Reshaping an antibody interface on ThiS

The starting design is an antibody Fv that sits against ThiS, a bacterial thiamine biosynthesis protein, mainly through its heavy-chain loops, with the light chain beside the target's C-terminal tail. Every structure and outcome here is a computed prediction, and none comes from an experiment.

Target sequence: MKIRVNGAEETVASGITVGAYLAARDVDPAHVVVELNGEILSADAREGQVLTDADRMEIVTFVGGG

Starting design: VH: QVQLQESGPGLVKPSETLSLTCTVSGGSVTAQYVAWGWIRQPPGKGLEWIGSIIGGDQTFYNPSLKSRVTISVDTSKNQFSLKMNSMTAADTAVYYCARGVLQKVESPPPRLGVYIDYWGQGTLVTVSS VL: QSALTQPPSVSGAPGQRVAISCTGSSADVGGDIYVHWYQQLPRTAPKLLIYGNDKRPSGVPDRFSGSQSGTSASLVITGLQPEDEADYFCQSIPGGGMYLVFGTGTKVTVL

The two are predicted to dock like this:
């Protein structure tokens, strides 16, 4: 299935959760905020939130290092 | 117009736990793109961020305080709270609760900034035997 | 210990211009790292004065302005008034995580 992450299209396995997506990319979940379809997703919801076709997700860090 | 009101004891004995609550009115503690936070100011000194909570459950703490701080939300009472263990005289300060606005900064990759748009009036906590 | 450095005090006569610097490293100020400013009148809570380097919230007089260049931000007060006598703090999020850092603070004295 196809989703958009940080503005880029990606093909991902059907049934993948937000938590599994982050783990597969070695994203430290404690250092990001996840926005799914325009809303901030709570940390507890990540493991149960299944991504669906055409979902829009932003994995957002805080500013720094400039 | 959001209003924030701190409540809790003004005097804490050394080694005991501080427990403060912030009641939110004119808005919801579940509001999107908000970080609910605690900031303290020792008398005559500057501001020190203690920590914040985003999305009801994701906490971020000042590393110098992290081992003894807990921030939580009670959605049923529209409140958020601070617990700080092992208080010492150095923790004597005015404690403010605060609403932070999460501001998207367009950059590749996208990032968040935070500024405080509402402060509580502050509550003095004195640590003394 | 991460800090944004401000002068401890500045002063001016009524009607004059004062400027307050807020200086950090390139990890603290500049690029996509915005600086915000708070005014703290005596014995009161801080209040938001400038956000996003240069934006004034509703109700803040236009004699207050902010700017950012390089690794420094500046708050300027023109037409200095006696009621502007207060402490002023800058704030950013340095270091690539959720960690709010306030500047060391500047006391403005109106002569």
């Amino acid at each position: 299935m196809k989703i958009r992450v940080n503005g880029a299209e990606e093909t991902v396995a059907s049934g993948i959760t937000v938590g599994a997506y982050l783990a597969a990319r070695d994203v430290d979940p404690a250092h990001v905020v996840v926005e799914l379809n325009g809303e901030i997703l709570s940390a507890d919801a990540r493991e149960g939130q299944v991504l669906t076709d055409a979902d829009r997700m932003e994995i957002v860090t805080f500013v720094g290092g400039g | 117009q959001v209003q924030l009101q701190e409540s809790g004891p003004g005097l804490v004995k050394p080694s005991e736990t501080l427990s403060l609550t912030c009641t939110v009115s004119g808005g919801s503690v579940t509001a999107q793109y908000v970080a609910w936070g605690w900031i303290r100011q020792p008398p005559g000194k500057g501001l020190e961020w203690i920590g914040s909570i985003i999305g009801g459950d994701q906490t971020f703490y000042n590393p110098s305080l992290k081992s003894r701080v807990t921030i939580s939300v009670d959605t049923s009472k529209n409140q958020f709270s601070l617990k700080m263990n092992s208080m010492t005289a150095a923790d004597t300060a005015v404690y403010y609760c605060a609403r932070g606005v999460l501001q998207k900064v367009e950059s590749p990759p996208p990032r968040l900034g935070v500024y405080i748009d509402y402060w509580g009036q502050g509550t003095l906590v004195t640590v003394s035997s | 210990q991460s800090a944004l450095t401000q002068p401890p005090s500045v002063s001016g006569a009524p009607g004059q211009r004062v400027a307050i610097s807020c200086t950090g490293s390139s990890a603290d100020v500049g690029g996509d790292i915005y600086v915000h400013w708070y005014q703290q009148l005596p014995r009161t809570a801080p209040k938001l004065l400038i956000y996003g380097n240069d934006k004034r919230p509703s109700g803040v007089p236009d004699r207050f302005s902010g700017s950012q260049s390089g690794t420094s931000a500046s708050l300027v007060i023109t037409g200095l008034q006696p009621e502007d006598e207060a402490d002023y703090f800058c704030q950013s999020i340095p270091g690539g995580g959720m960690y709010l850092v306030f500047g060391t603070g500047t006391k403005v004295t109106v002569l």

Antibody residues carry H: for the heavy chain or L: for the light chain, and target residues have no prefix. Numbering runs sequentially along each chain and follows no antibody scheme.

In CDR-H1, H:Q32 and H:Y33 meet E35, E39 and I40. In CDR-H2, H:D57 and H:Q58 form hydrogen bonds around P29, V32, A43, D44 and R46. CDR-H3 runs along V60 to V63, where H:L112 pairs backbone to backbone with the target, and it also supplies H:K104 for a salt bridge to E35. F62 is surrounded by H:I54, H:F60, H:L112, H:V114 and L:M98, while L:I33 rests on V63 and G64. Each step alters the best design so far, the incumbent, and is judged against it.

Step 1 combines H:D57L, H:Q58M, L:G95L and L:G96L, and scores far below the incumbent. H:D57 normally hydrogen-bonds to the backbone of A43 and D44, and H:Q58 to R46 and the backbone of P29 and V32. Leucine and methionine cannot replace these polar links, and the CDR-L3 leucines add bulk where glycines only graze the target. Either effect could matter, but the variant has no reliable pose in which to check.

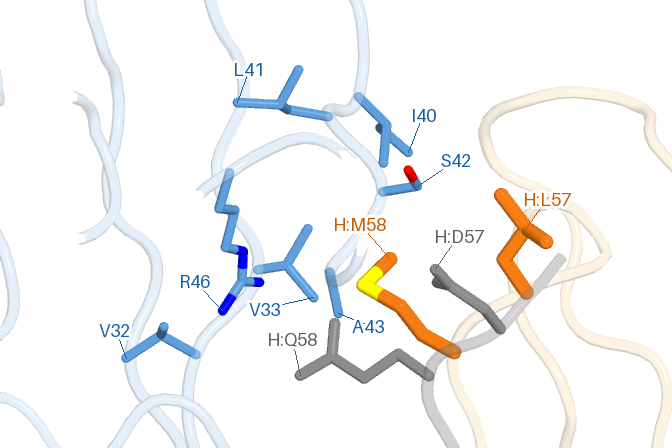
H:Q58M and H:D57L near V32, A43 and R46, with old side chains in gray, new ones in orange and target residues in blue. These views use one predicted model apiece and draw its polar contacts as dashes; the text follows the consensus of the predictions, so the two can differ.

Step 2 makes H:V105T, H:G113R, L:I93Y and L:G95Y, and comes out about level in the prediction. The tyrosine at L:93 packs against F62, which the isoleucine only brushes, and H:I54 picks up I40. However, H:105 loses V63, H:L112 loses V33, and neither H:R113 nor L:Y95 finds a lasting partner. Gains and losses may simply cancel, and the incumbent stays.

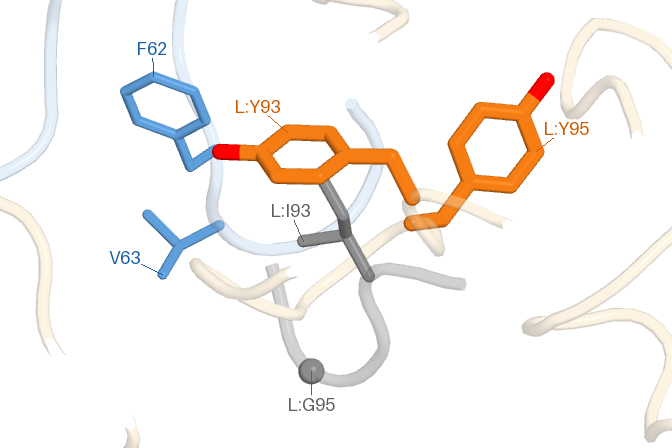
L:I93Y and L:G95Y beside F62 and V63.

With H:Y33P, H:F60P, H:R111P and L:G30N, step 3 falls far behind in the prediction. The prolines replace a tyrosine that bonds to E35 and packs on I40, a phenylalanine against F62, and an arginine along V63. Proline also restricts the backbone and lacks an amide hydrogen, so the loops may change shape. L:G30 has no steady contact to lose. The variant's placement is too uncertain to single out a cause.

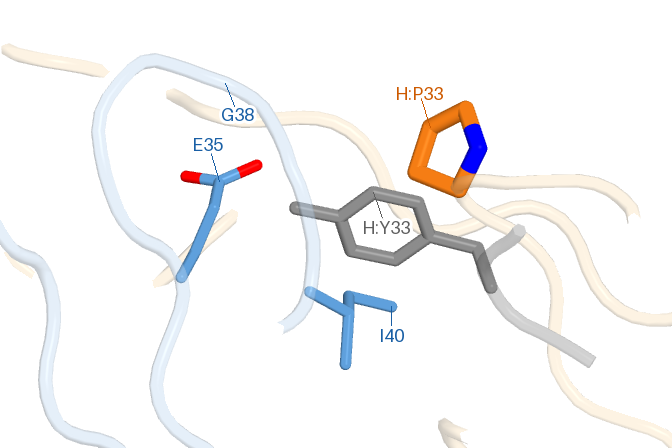
H:Y33P shown with E35, G38 and I40.

Step 4 tries H:F60L, H:P110F, L:S26H and L:I33L, which together score below the incumbent. The changes remove an aromatic neighbor of F62, put a large ring in place of the proline against N6, and reshape the side chain on V63 and G64. L:S26 is only at the fringe, near G66. Even hydrophobic replacements can spoil a fit, though without a dependable pose that remains a guess.

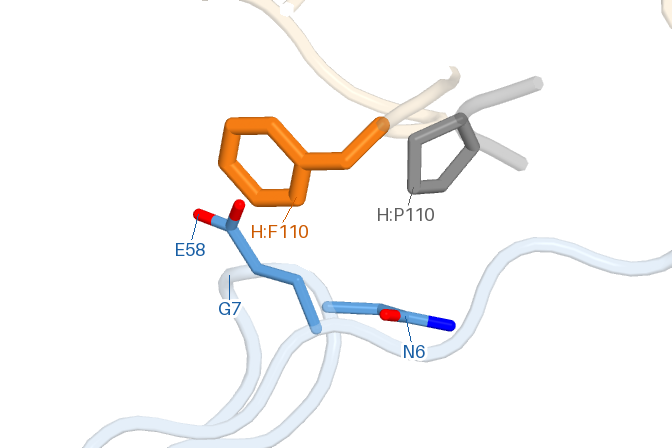
H:P110F shown with N6, G7 and E58.

Step 5 is H:Q32M alone, and it comes out behind. Glutamine packs on E39 and I40 and hydrogen-bonds to the I40 backbone, whereas methionine keeps only the packing on E39. The two are similar in length, which suggests that the amide group is what earns glutamine its place.

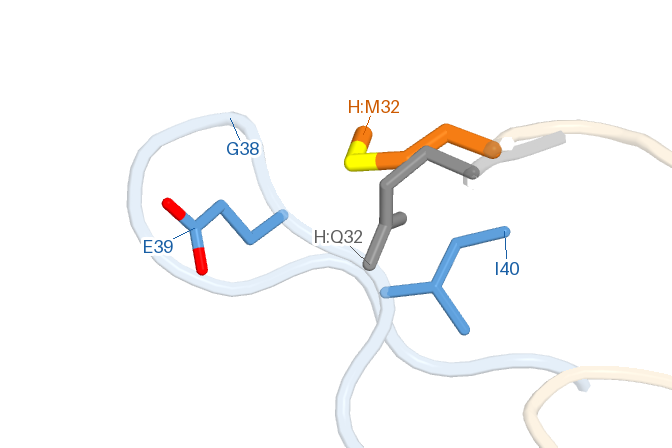
H:Q32M next to G38, E39 and I40.

Step 6, H:L112F, scores above the incumbent. Like leucine, phenylalanine packs on V33, V60 and F62 and keeps the backbone hydrogen bonds to T61 and V63. Nearby, H:I54 gains contact with V33. Since the partners of H:112 are unchanged, the likely explanation is that the larger ring fills the same hydrophobic patch more completely.

This variant becomes the incumbent. In its model, H:Y33 also reaches the G38 backbone, H:P110 lies on V60 and pairs with the T61 backbone, and L:I93 packs on F62.

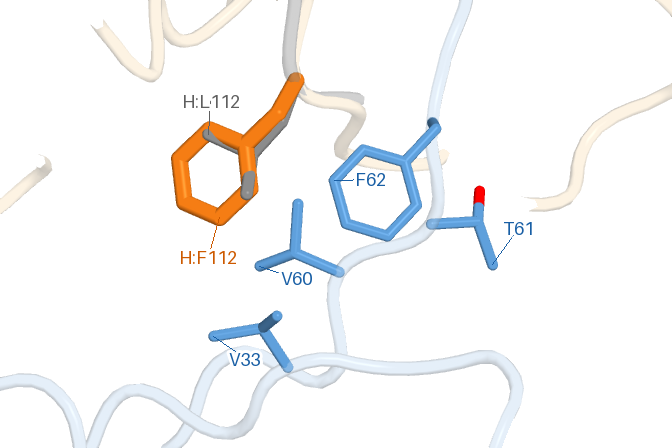
H:L112F among V33, V60, T61 and F62.

Step 7 pairs H:Y33L with H:D57H and lands far below the incumbent. Leucine has no hydroxyl to bond with E35 or G38. Histidine removes the like-charge pairing of H:D57 with D44, which looks attractive on paper, but also removes a compact carboxylate suited to the backbone of A43 and D44. No convincing pose emerges, and this step alone cannot divide the loss between the changes.

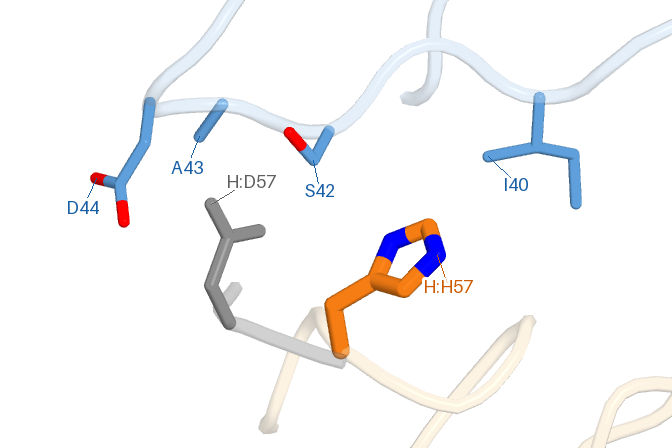
H:D57H shown with I40, S42, A43 and D44.

In step 8, H:Q32L, H:P110M, H:R111Y and L:I93L come out behind in the prediction. H:L32 keeps E39 but loses the bond to I40, much as methionine does in step 5. H:M110 packs on E58 and V60, giving up N6 and the backbone bond to T61, and H:Y111 keeps V63 but lets go of T61. L:L93 adds V63 to its contact with F62. The extra packing apparently fails to make up for what is lost.

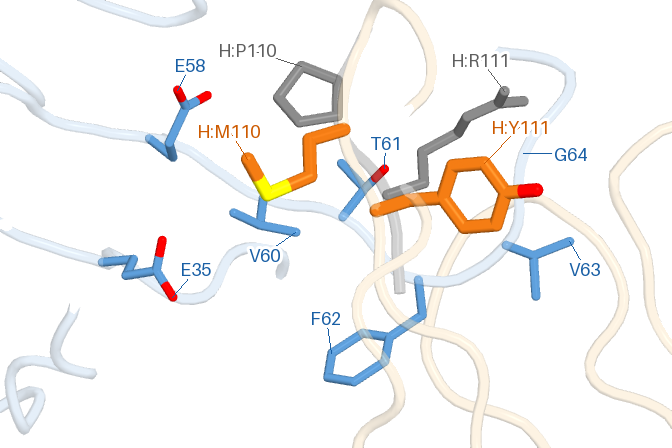
H:R111Y and H:P110M near E58, V60, T61 and V63.

Step 9 tests L:M98L, which scores about the same as the incumbent. Leucine packs on F62 as methionine does, although L:I93 slips off that ring. This edge of the hydrophobic cluster seems to accept either side chain, and methionine is retained.

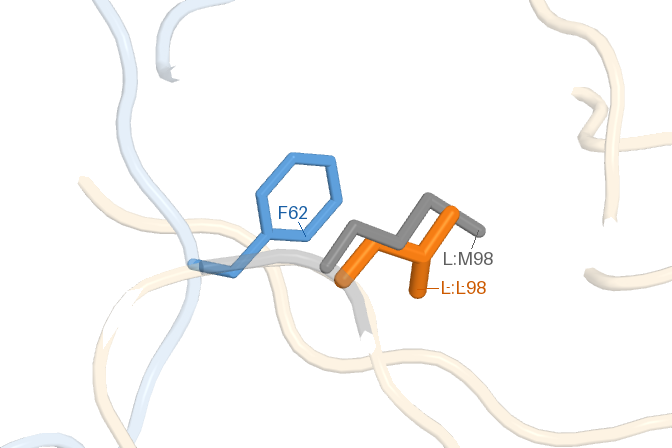
L:M98L beside F62.

Step 10 takes H:Y33L by itself, and it scores below the incumbent. Leucine still packs on I40 but loses E35 and the bond to the G38 backbone. Elsewhere, H:D57 stops packing on D44 and L:I93 on F62. A polar group that reaches E35 therefore seems valuable at H:33. The drop is smaller than in step 7, implying that H:D57H does additional harm there.

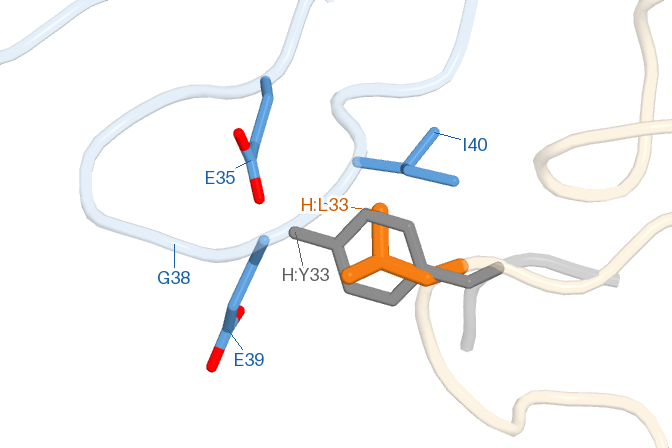
H:Y33L shown with E35, G38, E39 and I40.

H:F60L, H:L102A, H:K104Y and L:G96D make up step 11, which ends far behind in the prediction. Tyrosine cannot reproduce the salt bridge from H:K104 to E35. The side chains at H:60, against F62, and H:102, at the margin of I40 and F62, both shrink. L:G96, which has no steady contact, gains a negative charge. The lost salt bridge and thinner packing are plausible causes, but there is no trustworthy pose to confirm them.

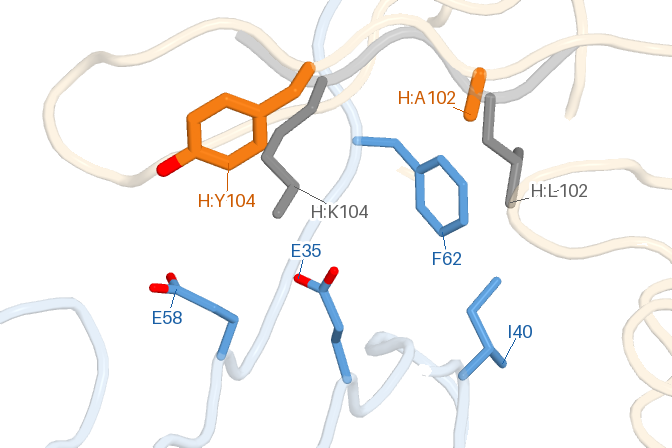
H:K104Y and H:L102A near E35, I40, E58 and F62, with the variant laid onto the earlier design's pose.

Step 12 brings together H:D57L, H:F60M, H:K104N and L:M98L, and scores far below the incumbent. Again the model cannot place the antibody with confidence. L:M98L makes little difference alone, so suspicion falls on the heavy chain, which gives up the carboxylate at A43 and D44, an aromatic ring on F62 and a positive charge at E35 all at once.

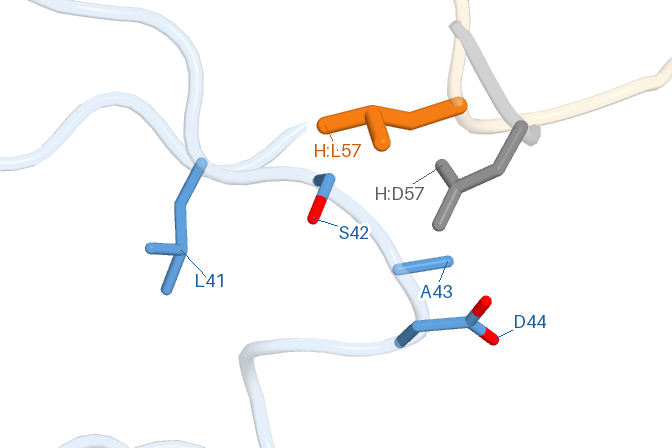
H:D57L near S42, A43 and D44, with the variant laid onto the earlier design's pose.

Step 13 introduces H:Y33R and H:R111K, and comes out ahead in the prediction. Arginine at H:33 trades the tyrosine's hydrogen bonds and packing for a salt bridge with E35. Lysine at H:111 keeps T61 and V63 and adds F62. In addition, H:K104 now forms a salt bridge with E58, and L:D32 packs on V63.

A positive side chain facing E35 makes chemical sense and fits the poorer showing of leucine and proline at H:33. Neither change is tested alone, however, so the credit belongs to the pair, and both enter the incumbent.

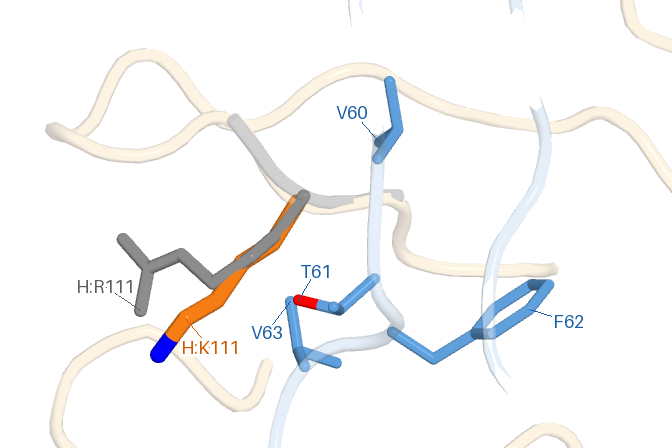
H:R111K alongside V60, T61, F62 and V63.

Step 14 applies H:G113A, L:D32N, L:Y34I and L:G97R, and the result scores above the incumbent. L:Y34 has no steady contact, but isoleucine there packs on V63 and G64 and pairs with the G64 backbone. L:32 exchanges packing on V63 for a backbone bond to G66, and L:S92 and L:I93 both gain hydrogen bonds to the G64 backbone. H:A113 and L:R97 only skim the target, while H:P110 loses V60 and L:I33 loses G64.

Glycines offer no side chain to grip, so holding their backbone is a natural way to engage this tail, and it may explain the gain. All four changes are carried forward, with their individual shares unknown.

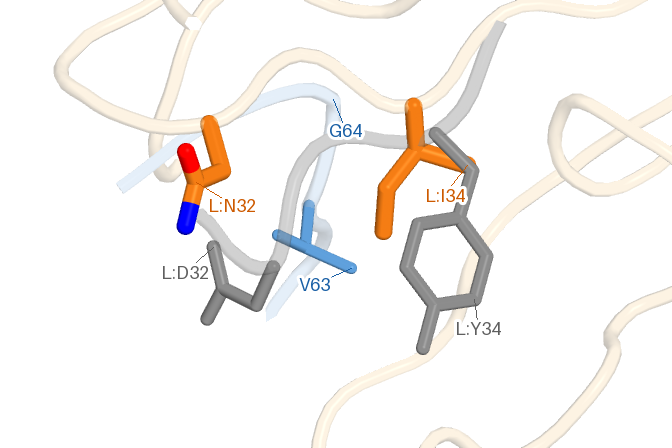
L:D32N and L:Y34I by V63 and G64, with the old binder laid onto the new pose.

Step 15, H:P109K, is roughly even with the incumbent. Proline packs on N6, whereas lysine finds no stable partner, and H:P110 regains V60. The N6 contact may be minor, or its loss may be offset. The proline stays.

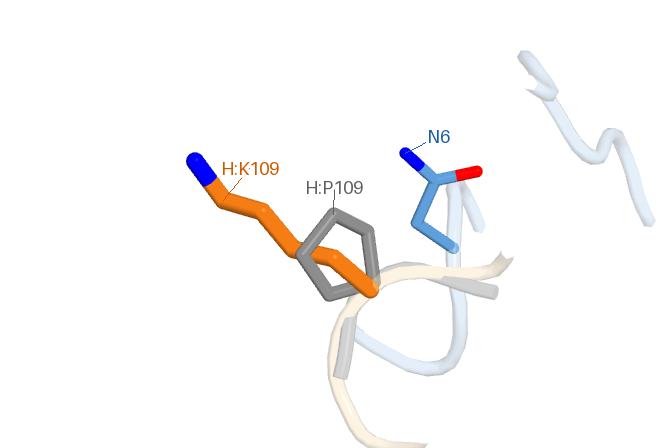
H:P109K near N6.

The best design is the one from step 14, carrying H:Y33R, H:R111K, H:L112F, H:G113A, L:D32N, L:Y34I and L:G97R. It comes out far ahead of the starting design in the prediction, and its interface is modelled with confidence.

Final design: VH: QVQLQESGPGLVKPSETLSLTCTVSGGSVTAQRVAWGWIRQPPGKGLEWIGSIIGGDQTFYNPSLKSRVTISVDTSKNQFSLKMNSMTAADTAVYYCARGVLQKVESPPPKFAVYIDYWGQGTLVTVSS VL: QSALTQPPSVSGAPGQRVAISCTGSSADVGGNIIVHWYQQLPRTAPKLLIYGNDKRPSGVPDRFSGSQSGTSASLVITGLQPEDEADYFCQSIPGGRMYLVFGTGTKVTVL

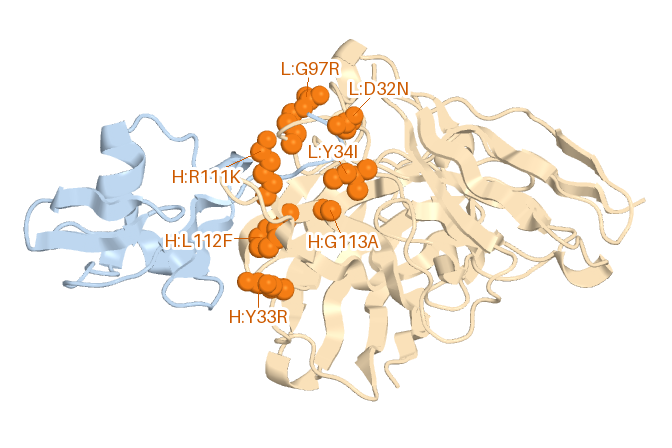
The whole final complex, with the target in pale blue, the antibody in pale orange and side chains that differ from the start as orange spheres.

Against ThiS, the predictions favor a well-filled hydrophobic center over V33, V60 and F62. Phenylalanine at H:112 is the one gain traced to a single change, and it preserves the backbone pairing with T61 and V63. H:I54, H:F60 and H:V114 complete the cluster, with methionine or leucine at L:98.

Around that center, the predictions favor positive side chains at H:33 and H:104 facing E35 and E58, glutamine at H:32 for the I40 backbone, and the polar pair H:D57 and H:Q58, despite the nearby charge of D44. They also favor a light chain that hydrogen-bonds to the backbone of G64 and G66, as in the design with L:N32 and L:I34.

The clearest thing to avoid is trading a hydrogen-bonding side chain for a purely hydrophobic one, which lowers the prediction at both H:32 and H:33. Every variant that replaces H:D57, H:Q58, H:F60 or H:K104 also falls behind, as does the one that adds prolines, though that evidence comes only from combined changes.